Nanobody swaps against a YdhG-like protein

The target is a YdhG-like domain-containing protein from Chitinophagaceae: MKSNTKVATSIDAYLEEVPEIPRKTLQKIRRTIRAAAPNATELISYQIPTFKQEYSLIAFAAFKNHCSVFTMSDAVMATLAKDLEPYDCKGITIHFPLDKALPAPLLKKIVQLRLVEDATRALTRDSKKKKK

The starting nanobody, numbered sequentially rather than by an antibody scheme: QVQLQESGGGLEQAGDSLRLSCAASGLTSKSYSSGWFRQAPGKEREFVAYILSDGITTYYTNSVKGRFTISRDNAKNTVYLQMNSLKPEDTAVYYCARFNLTKLRVSPSSKFYWGQGTQVTVSS

Structure prediction before any mutation:
Amino acid sequence: MKSNTKVATSIDAYLEEVPEIPRKTLQKIRRTIRAAAPNATELISYQIPTFKQEYSLIAFAAFKNHCSVFTMSDAVMATLAKDLEPYDCKGITIHFPLDKALPAPLLKKIVQLRLVEDATRALTRDSKKKKK
Amino acid sequence: QVQLQESGGGLEQAGDSLRLSCAASGLTSKSYSSGWFRQAPGKEREFVAYILSDGITTYYTNSVKGRFTISRDNAKNTVYLQMNSLKPEDTAVYYCARFNLTKLRVSPSSKFYWGQGTQVTVSS
């Protein structure tokens, strides 16, 4: 790695700077999220790959010794606690190996719950604007 | 034309149970997730429970987890909310909803189909 001041401006640019093994792992993560949330946009937020629909849905990153998915939801972590037992979880974050992506069915469930939460939050916003 | 028909609301005492039903027509059940929302007097409508289109994956708001169970019968195109250990704070109008997660857009309210609501009142 070269300079410590470079900040990626896209998920593609971020992934180009990730070592090959975690890069392939995160490419699988990205593909699964795209399939589950086809209307979400990709961006960099807080310096990491993020998917956004009405609000931020889910983010992911590579670190020195692991990769992470950020569910952004205590409710998601609680709802899927049994499915998440094999993984090291801290708060709203799921850690997984550099070379082994989260299983696609599990990640799809995470994204689907986040989409429900995103839509529910947006309904409250829209109800205020539409009627009142 | 999509129609959702809710039933099962009523007046109950705290600690009792109640089962809400929501039958749908004009939708394929495979494509839609289902949910229950509620609106108490003076409060905003809040989510209660969802069941995804797989008929297995469920989510609950924290205040009802362990007490309420959402389920669906695909053959009847009907979604249920089993409400056990009712509390006065469960008092609300309960709304049934259907939606397709892959068709949600910038304005998700336009992708929800809603029932008319059924009143649940829980006295202490």
């Amino acid at each position: 790695m070269k300079s410590n001041t470079k900040v990626a401006t896209s998920i593609d640019a971020y992934l180009e700077e990730v070592p090959e093994i975690p890069r392939k792992t995160l490419q699988k993560i990205r593909r699964t999220i795209r399939a589950a949330a086809p209307n979400a946009t990709e961006l960099i937020s807080y310096q990491i790959p993020t998917f956004k629909q009405e609000y931020s849905l889910i983010a992911f990153a590579a670190f020195k010794n692991h990769c992470s998915v950020f569910t952004m939801s205590d409710a998601v972590m609680a709802t899927l606690a049994k499915d998440l037992e094999p993984y090291d979880c801290k708060g709203i974050t799921i850690h997984f190996p550099l070379d082994k992506a989260l299983p696609a069915p599990l990640l799809k469930k995470i994204v689907q719950l986040r989409l429900v939460e995103d839509a529910t939050r947006a309904l409250t916003r829209d109800s205020k604007k539409k009627k009142k | 034309q999509v129609q959702l028909q809710e039933s099962g609301g009523g007046l109950e005492q705290a600690g009792d149970s109640l089962r809400l039903s929501c039958a749908a027509s004009g939708l394929t059940s495979k494509s839609y997730s289902s949910g229950w929302f509620r609106q108490a007097p003076g409060k905003e409508r809040e989510f209660v429970a969802y069941i995804l289109s797989d008929g297995i994956t469920t989510y609950y708001t924290n205040s009802v987890k362990g007490r309420f169970t959402i389920s669906r019968d695909n053959a009847k195109n009907t979604v249920y909310l089993q409400m056990n250990s009712l509390k006065p704070e469960d008092t609300a109008v309960y709304y049934c909803a259907r939606f397709n997660l892959t068709k949600l857009r910038v304005s998700p309210s336009s992708k929800f189909y809603w029932g008319q609501g059924t009143q649940v009142t829980v006295s202490s």

Every structure and binding outcome here comes from prediction, and none has been measured.

Candidate 1. Problem: Is it true that the binder swaps Leu52→Thr/Ser109→Tyr would leave binding unaffected? Solution: No, predicted binding drops, so the starting design remains the parent sequence. In the parent, Leu52 of the binder's CDR2 loop rests against target Gln112, while Ser109 in CDR3 has no lasting partner. The candidate cannot be placed reliably on the target, so its contacts are unknown. Threonine may be too short to replace leucine, or the bulky tyrosine may be hard to accommodate.

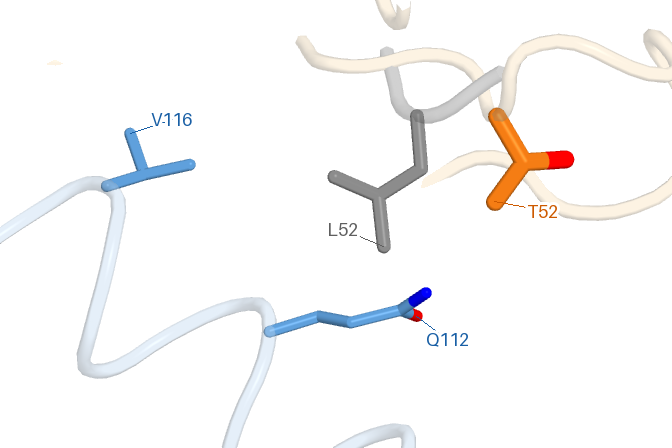
Leu52→Thr is shown with the old side chain in gray, the new one in orange, and target Gln112 and Val116 in blue. Throughout, dashed lines are the polar contacts of just the one model drawn; the discussion ignores those that don't recur across predictions.

Candidate 2. Problem: Is Thr57→Asp/Phe99→Arg harmful or helpful to the complex? Solution: Very harmful, the prediction says, and neither swap is kept. Binder Thr57 in CDR2 has no steady contact to lose, but Phe99 in CDR3 lies against target Val116. No trustworthy arrangement emerges for the candidate. One plausible cost is putting charged arginine beside a nonpolar valine, although the new aspartate could also contribute.

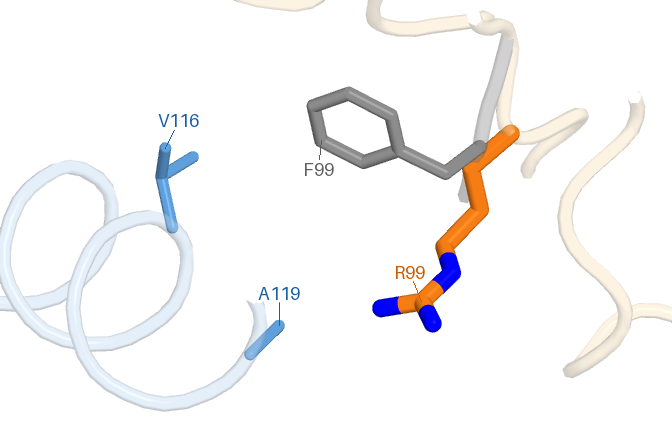
Phe99→Arg is overlaid on the parent's pose beside target Val116 and Ala119.

Candidate 3. Problem: What is the consequence of Tyr50→Asp/Tyr59→His for target engagement? Solution: Engagement is expected to be much weaker, and the parent sequence stays. In the parent's CDR2, Tyr50 touches target Val116 and hydrogen-bonds to Thr120. Binder Tyr59 lies against target Thr79 and Leu113 and hydrogen-bonds to the backbone of Lys109. The candidate's position is uncertain, but neither aspartate nor histidine has tyrosine's reach or nonpolar area, so packing and hydrogen bonding probably suffer together.

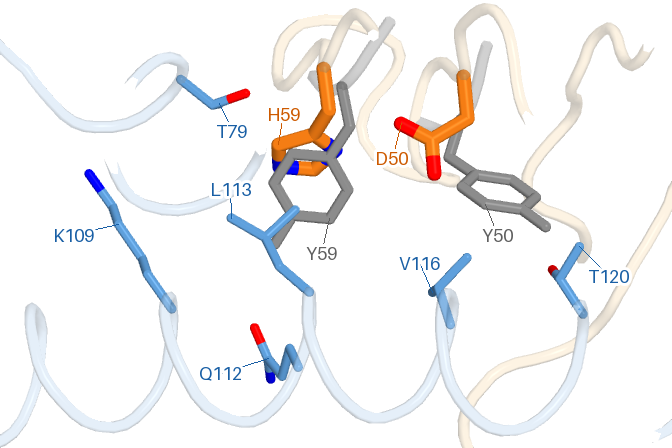
Tyr50→Asp and Tyr59→His appear with target Thr79, Lys109, Leu113, Val116 and Thr120.

Candidate 4. Problem: How would Ser107→Leu/Phe112→Met change the interaction? Solution: It is predicted to weaken it, so these CDR3 swaps are dropped. Binder Ser107 only grazes target Glu54, whereas binder Phe112 sits on target Ala119 and Leu123. The candidate has no dependable structure to inspect. Flexible methionine may cover that nonpolar patch less well than a rigid ring, and leucine may be a poor neighbor for the glutamate.

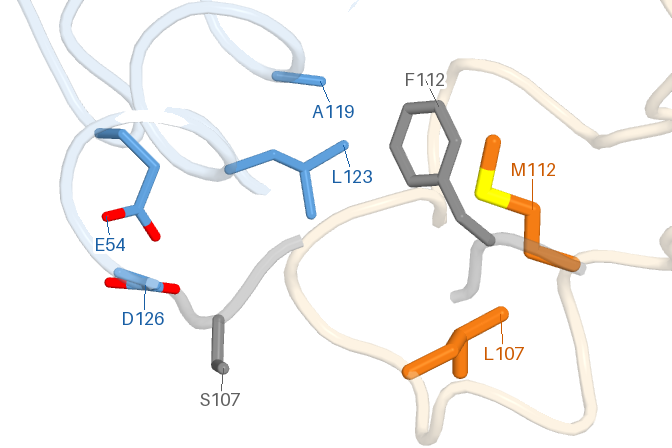
Ser107→Leu and Phe112→Met are drawn with target Glu54, Ala119, Leu123 and Asp126.

Candidate 5. Problem: Should we worry about what Thr57→Ser/Arg105→Leu does to binding? Solution: Yes, binding is predicted to worsen sharply, and the parent sequence stands. Binder Thr57 has no stable partner, and Arg105 in CDR3 merely brushes the target loop residues Asn39, Gln53 and Glu54. The candidate settles into no clear binding position, and the parent's faint contacts do not explain so large a loss.

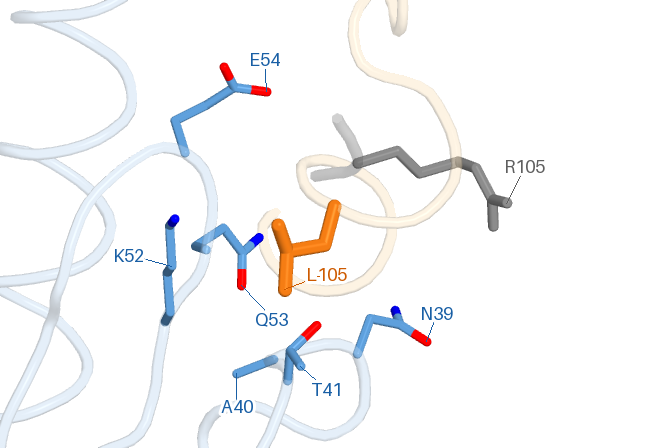
Arg105→Leu is shown near target Asn39, Lys52, Gln53 and Glu54.

Candidate 6. Problem: How does Thr57→Val/Arg105→Gly fare compared with the parent sequence? Solution: It fares far better in the prediction and becomes the new parent. Valine replaces threonine's hydroxyl with a methyl group, and binder Val57 now nestles against target Lys109 and Leu113. Gly105 skims the same target loops as arginine did. Binder Tyr59 gains contact with target Ala75 and a hydrogen bond to Glu117. In the framework, Phe47 takes over from Phe37 on target Thr120, and Trp114 leaves target Leu123. Valine's nonpolar surface and glycine's backbone freedom could each help, but their effects cannot be separated here.

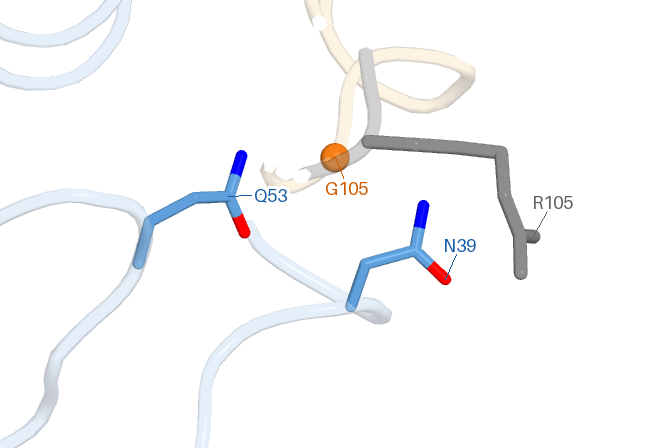
Arg105→Gly appears beside target Asn39 and Gln53.

Candidate 7. Problem: Is it true that Tyr59→Leu/Gly105→Asn would leave binding unaffected? Solution: No, computed binding falls steeply, and the swaps are discarded. Binder Leu59 still meets target Thr79 and Leu113, but gives up Ala75 and the hydrogen bond to Glu117. Binder Asn105 only just reaches target Asn39, and its neighbor Val106 comes off target Glu54. Nonpolar contact alone may not be enough at position 59, though losing the glycine could matter too.

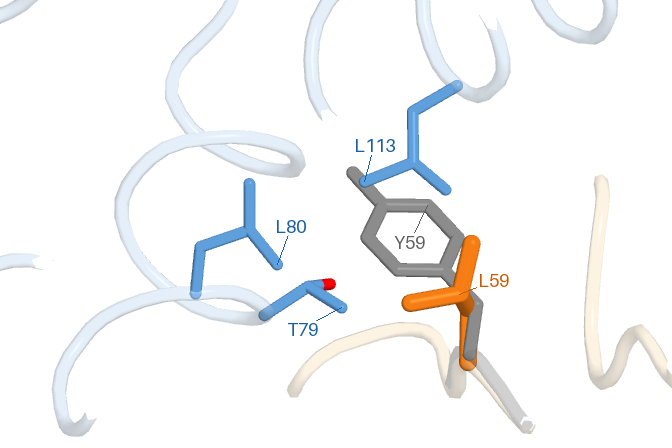
Tyr59→Leu is shown with target Thr79, Leu80 and Leu113, with the old binder overlaid on the new pose.

Candidate 8. Problem: Is Leu101→Gly/Leu104→Ile harmful or helpful to the complex? Solution: It is predicted to be very harmful, so the parent sequence is unchanged. Leu101 in CDR3 fits against target Gln112, Leu115 and Val116, while binder Leu104 hydrogen-bonds through its backbone to target Asn39 and Gln53. The candidate's placement is unresolved. Glycine removes a well-packed side chain, and isoleucine, which branches close to the backbone, might disturb the loop's hydrogen bonding.

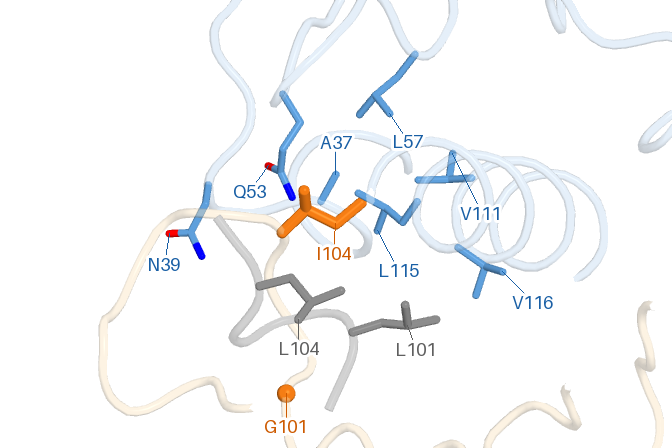
Leu101→Gly and Leu104→Ile are overlaid on the parent's pose near target Asn39, Gln53, Leu115 and Val116.

Candidate 9. Problem: What does Leu101→Phe/Ser109→Gly mean for target engagement? Solution: Much weaker engagement is predicted, and neither swap carries forward. Binder Phe101 reaches target Gln112, Leu115 and Val116, as leucine did, but the nanobody shifts and its Tyr50 loses the hydrogen bond to target Thr120. Binder Gly109 also loses serine's light touch on target Leu123 and Asp126. The larger ring may fit only by displacing other parts of the interface.

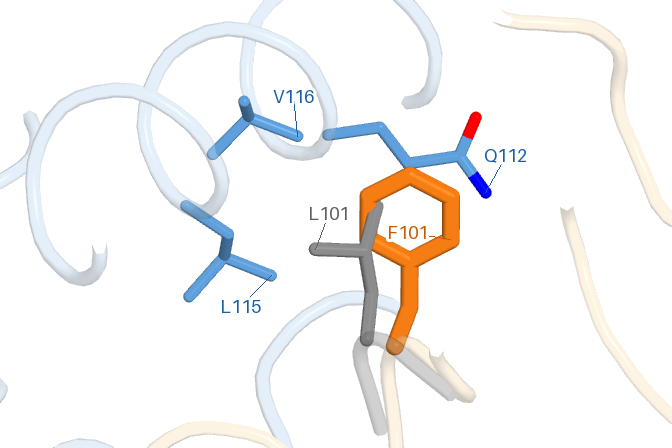
Leu101→Phe is drawn with target Gln112, Leu115 and Val116.

Candidate 10. Problem: How would Val57→Asp/Tyr59→Ile change the interaction? Solution: It would greatly weaken the modelled interaction, so the parent sequence stays. Binder Asp57 abandons valine's contacts with target Lys109 and Leu113, and forms no salt bridge with the lysine. Of tyrosine's partners, binder Ile59 keeps only target Leu113. The nanobody moves, and a salt bridge gained between framework Glu44 and target Lys128 apparently cannot make up for the lost CDR2 contacts.

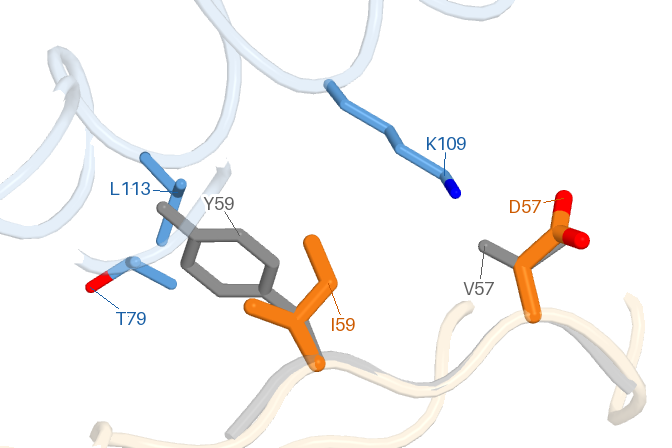
Val57→Asp and Tyr59→Ile appear with target Thr79, Lys109 and Leu113, with the old binder overlaid on the new pose.

Candidate 11. Problem: Should we worry about what Tyr59→Lys/Leu101→Gln does to binding? Solution: Yes, predicted binding is far worse, and the candidate is set aside. Binder Lys59 forms a salt bridge with target Glu117 but loses the ring's broad packing. Binder Gln101 hardly reaches target Val116, where leucine fitted closely. The nanobody slides, breaking the bond from its Tyr50 to target Thr120. A charge pair seems poor compensation for so much nonpolar contact.

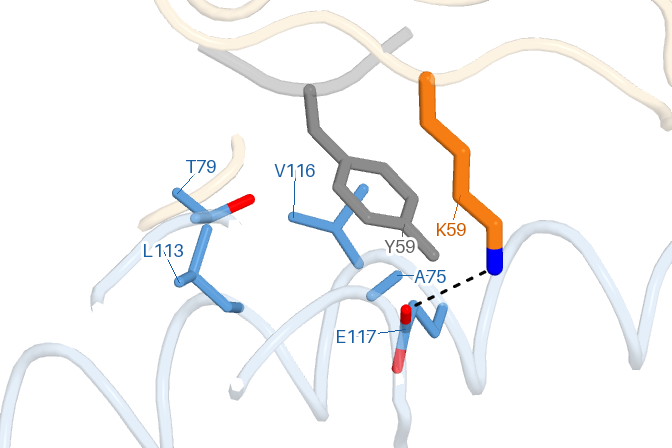
Tyr59→Lys is shown among target Ala75, Thr79, Leu113, Val116 and Glu117.

Candidate 12. Problem: How does Leu52→Asn/Thr102→Glu compare with the parent sequence? Solution: It is predicted to fare far worse and is not kept. Binder Leu52 leans on target Gln112 and Leu113, whereas Asn52 only grazes Gln112. In CDR3, Glu102 preserves threonine's contact with target Pro38 and its backbone hydrogen bond to Asn39. Binder Tyr50 loses its bond to target Thr120, and binder Phe99 leaves target Val116. The contacts point toward lost packing at position 52, without ruling out a cost from the added charge.

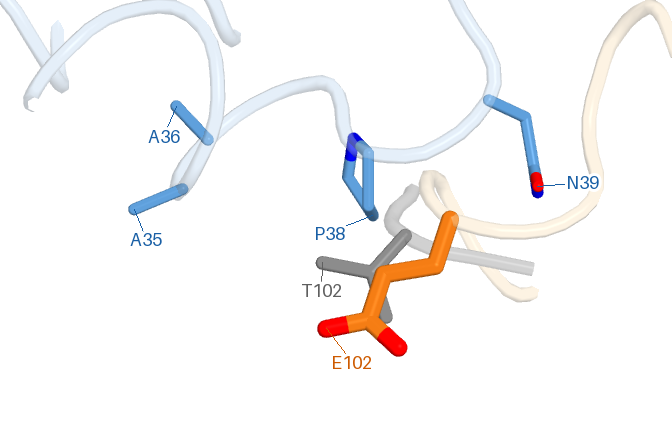
Thr102→Glu appears beside target Ala35, Ala36, Pro38 and Asn39.

Candidate 13. Problem: Is it true that Ser53→His/Val57→Gly would leave binding unaffected? Solution: No, binding is expected to drop a long way, and the parent sequence holds. In the parent's CDR2, Ser53 lightly touches target Gln112, and Val57 rests on target Lys109 and Leu113. No reliable complex emerges for the candidate. Glycine has no side chain to supply valine's packing, and histidine may crowd a spot that serine fits.

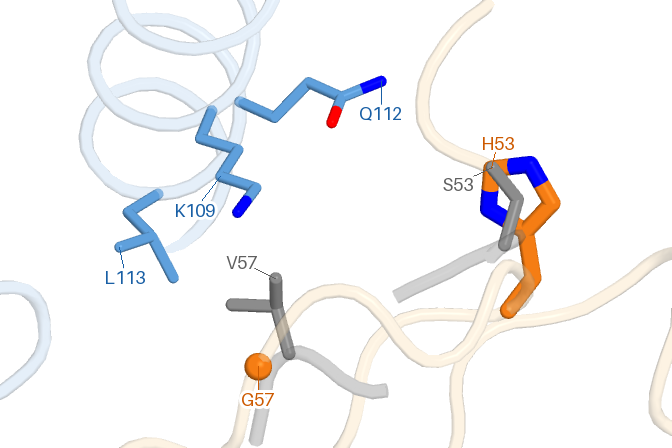
Ser53→His and Val57→Gly are drawn with target Lys109, Gln112 and Leu113.

Candidate 14. Problem: Is Asp54→Gly/Phe112→Leu harmful or helpful to the complex? Solution: Strongly harmful to predicted binding, so both swaps are dropped. Binder position 54 in CDR2 has no steady target contact before or after. Binder Leu112 keeps target Leu123 but loses Ala119, and binder Val57 lifts off target Lys109 and Leu113. The smaller leucine may cover too little surface, while glycine may loosen CDR2 indirectly.

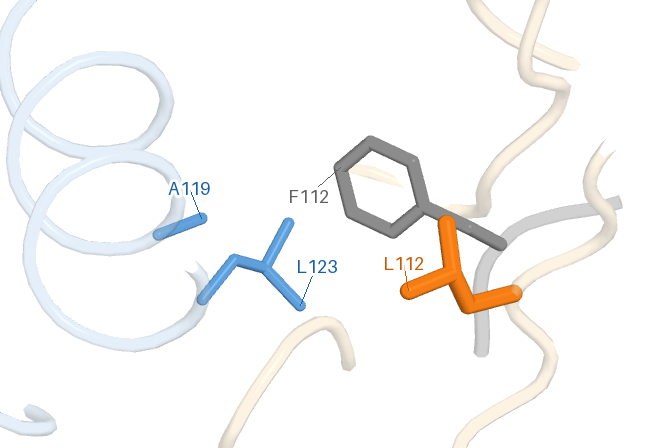
Phe112→Leu is shown with target Ala119 and Leu123.

Candidate 15. Problem: What is the consequence of Thr102→Leu/Gly105→Arg for target engagement? Solution: Computed engagement is much weaker, and the parent sequence stays. Binder Leu102 still touches target Pro38 but loses the backbone hydrogen bond to Asn39. The restored Arg105 lies against target Gln53 and forms a salt bridge with Glu54. Meanwhile, binder Val106 leaves that glutamate, and binder Pro108 leaves target Ala119 and Ala122. The larger side chains may gain local contact at the expense of how the rest of CDR3 sits.

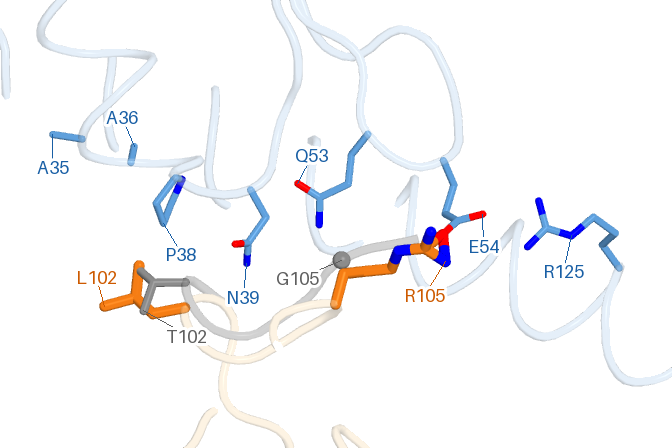
Thr102→Leu and Gly105→Arg appear with target Pro38, Asn39, Gln53 and Glu54.

Candidate 16. Problem: How would Thr102→Arg/Gly105→Ile change the interaction? Solution: It is predicted to weaken it severely, and neither swap is kept. In the parent, Thr102 holds target Pro38 and Asn39, while Gly105 passes lightly over target Asn39, Gln53 and Glu54. The candidate's placement is too uncertain to read contacts from. As in candidate 15, this stretch of CDR3 may tolerate extra bulk poorly.

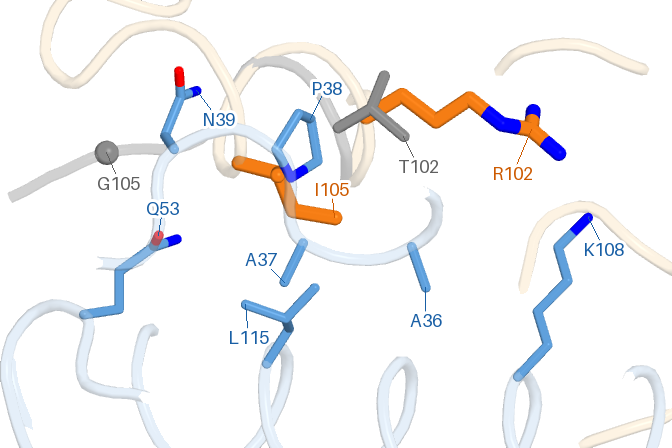
Thr102→Arg and Gly105→Ile are overlaid on the parent's pose near target Pro38, Asn39 and Gln53.

Candidate 17. Problem: Should we worry about what Thr102→Val/Pro108→Val does to binding? Solution: No, predicted binding improves, and this becomes the parent sequence. Binder Val102, close to threonine in shape, keeps the contact with target Pro38 and the backbone hydrogen bond to Asn39. Further along CDR3, Val108 retains proline's contacts with target Ala119 and Ala122 and trades Glu54 for nonpolar Leu123. Binder Ser109 gains a hydrogen bond to target Asp126, and binder Tyr59 reaches target Val116. Removing proline's constraint may let the loop settle more snugly, although either swap could be responsible.

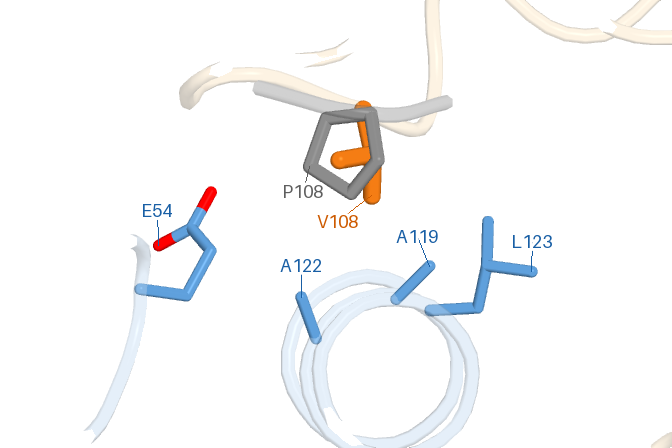
Pro108→Val is drawn with target Glu54, Ala119, Ala122 and Leu123.

Candidate 18. Problem: How does Ser109→Gly/Phe112→Gly fare compared with the parent sequence? Solution: It fares far worse in the prediction and is discarded. The swaps remove the serine that hydrogen-bonds to target Asp126 and the ring that covers target Ala119 and Leu123. The candidate finds no convincing position on the target, plausibly because it loses those contacts while making CDR3 floppier.

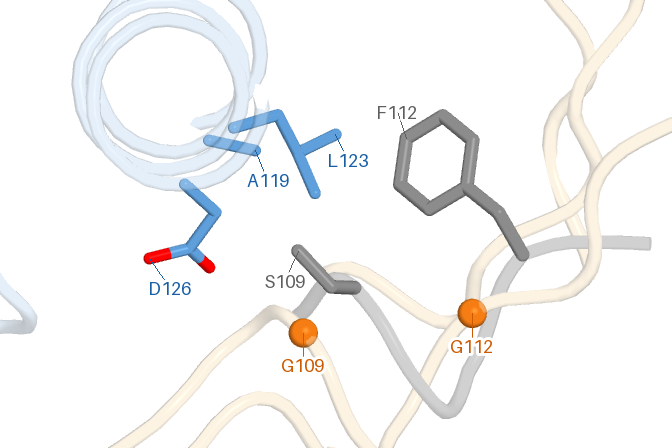
Ser109→Gly and Phe112→Gly are shown with target Ala119, Leu123 and Asp126.

The best design overall is candidate 17, which carries Thr57→Val/Thr102→Val/Arg105→Gly/Pro108→Val. It is predicted to bind far better than the starting nanobody, and its interface is modelled with confidence.

Its sequence is: QVQLQESGGGLEQAGDSLRLSCAASGLTSKSYSSGWFRQAPGKEREFVAYILSDGIVTYYTNSVKGRFTISRDNAKNTVYLQMNSLKPEDTAVYYCARFNLVKLGVSVSSKFYWGQGTQVTVSS

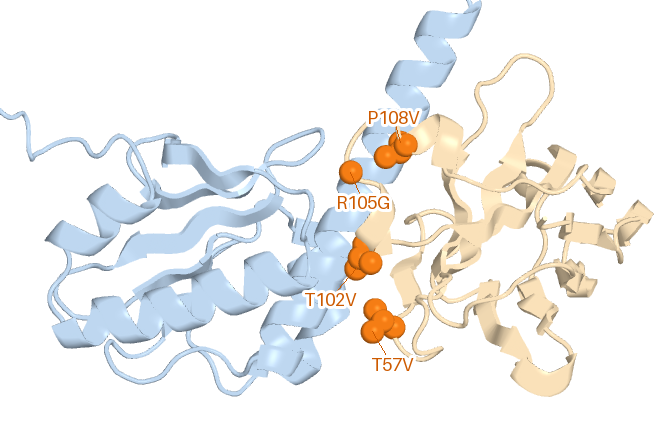
The whole final complex shows the target in pale blue, the binder in pale orange, and the side chains that differ from the start as orange spheres.

So what does this target want from a binder? The predictions favor close nonpolar coverage of its helical surface at Leu113, Leu115, Val116, Ala119 and Leu123, supported by hydrogen bonds. Because the swaps come in pairs, the preference at any single position is an inference.

In the binder's CDR2, the predictions favor tyrosines at 50 and 59, which combine ring packing with hydrogen bonds to target Thr120 and Glu117, respectively. Between them, the aliphatic Leu52 and Val57 cover target Gln112, Lys109 and Leu113.

In CDR3, they favor aromatic rings at 99 and 112, leucine at 101 and valine at 108 against the helical surface, with Ser109 bonding to target Asp126. Near the target's loops, they favor a compact, branched residue at 102 and glycine at 105, with the binder's backbone supplying the hydrogen bonds. Framework Phe37, Phe47 and Trp114 complete the cover over target Thr120 and Leu123.

The predictions disfavor shrinking the binder's nonpolar anchors, replacing them with polar or charged residues, and adding bulk at 101, 102 or 105. New salt bridges do not rescue predicted binding in any candidate that gives up packing along the way.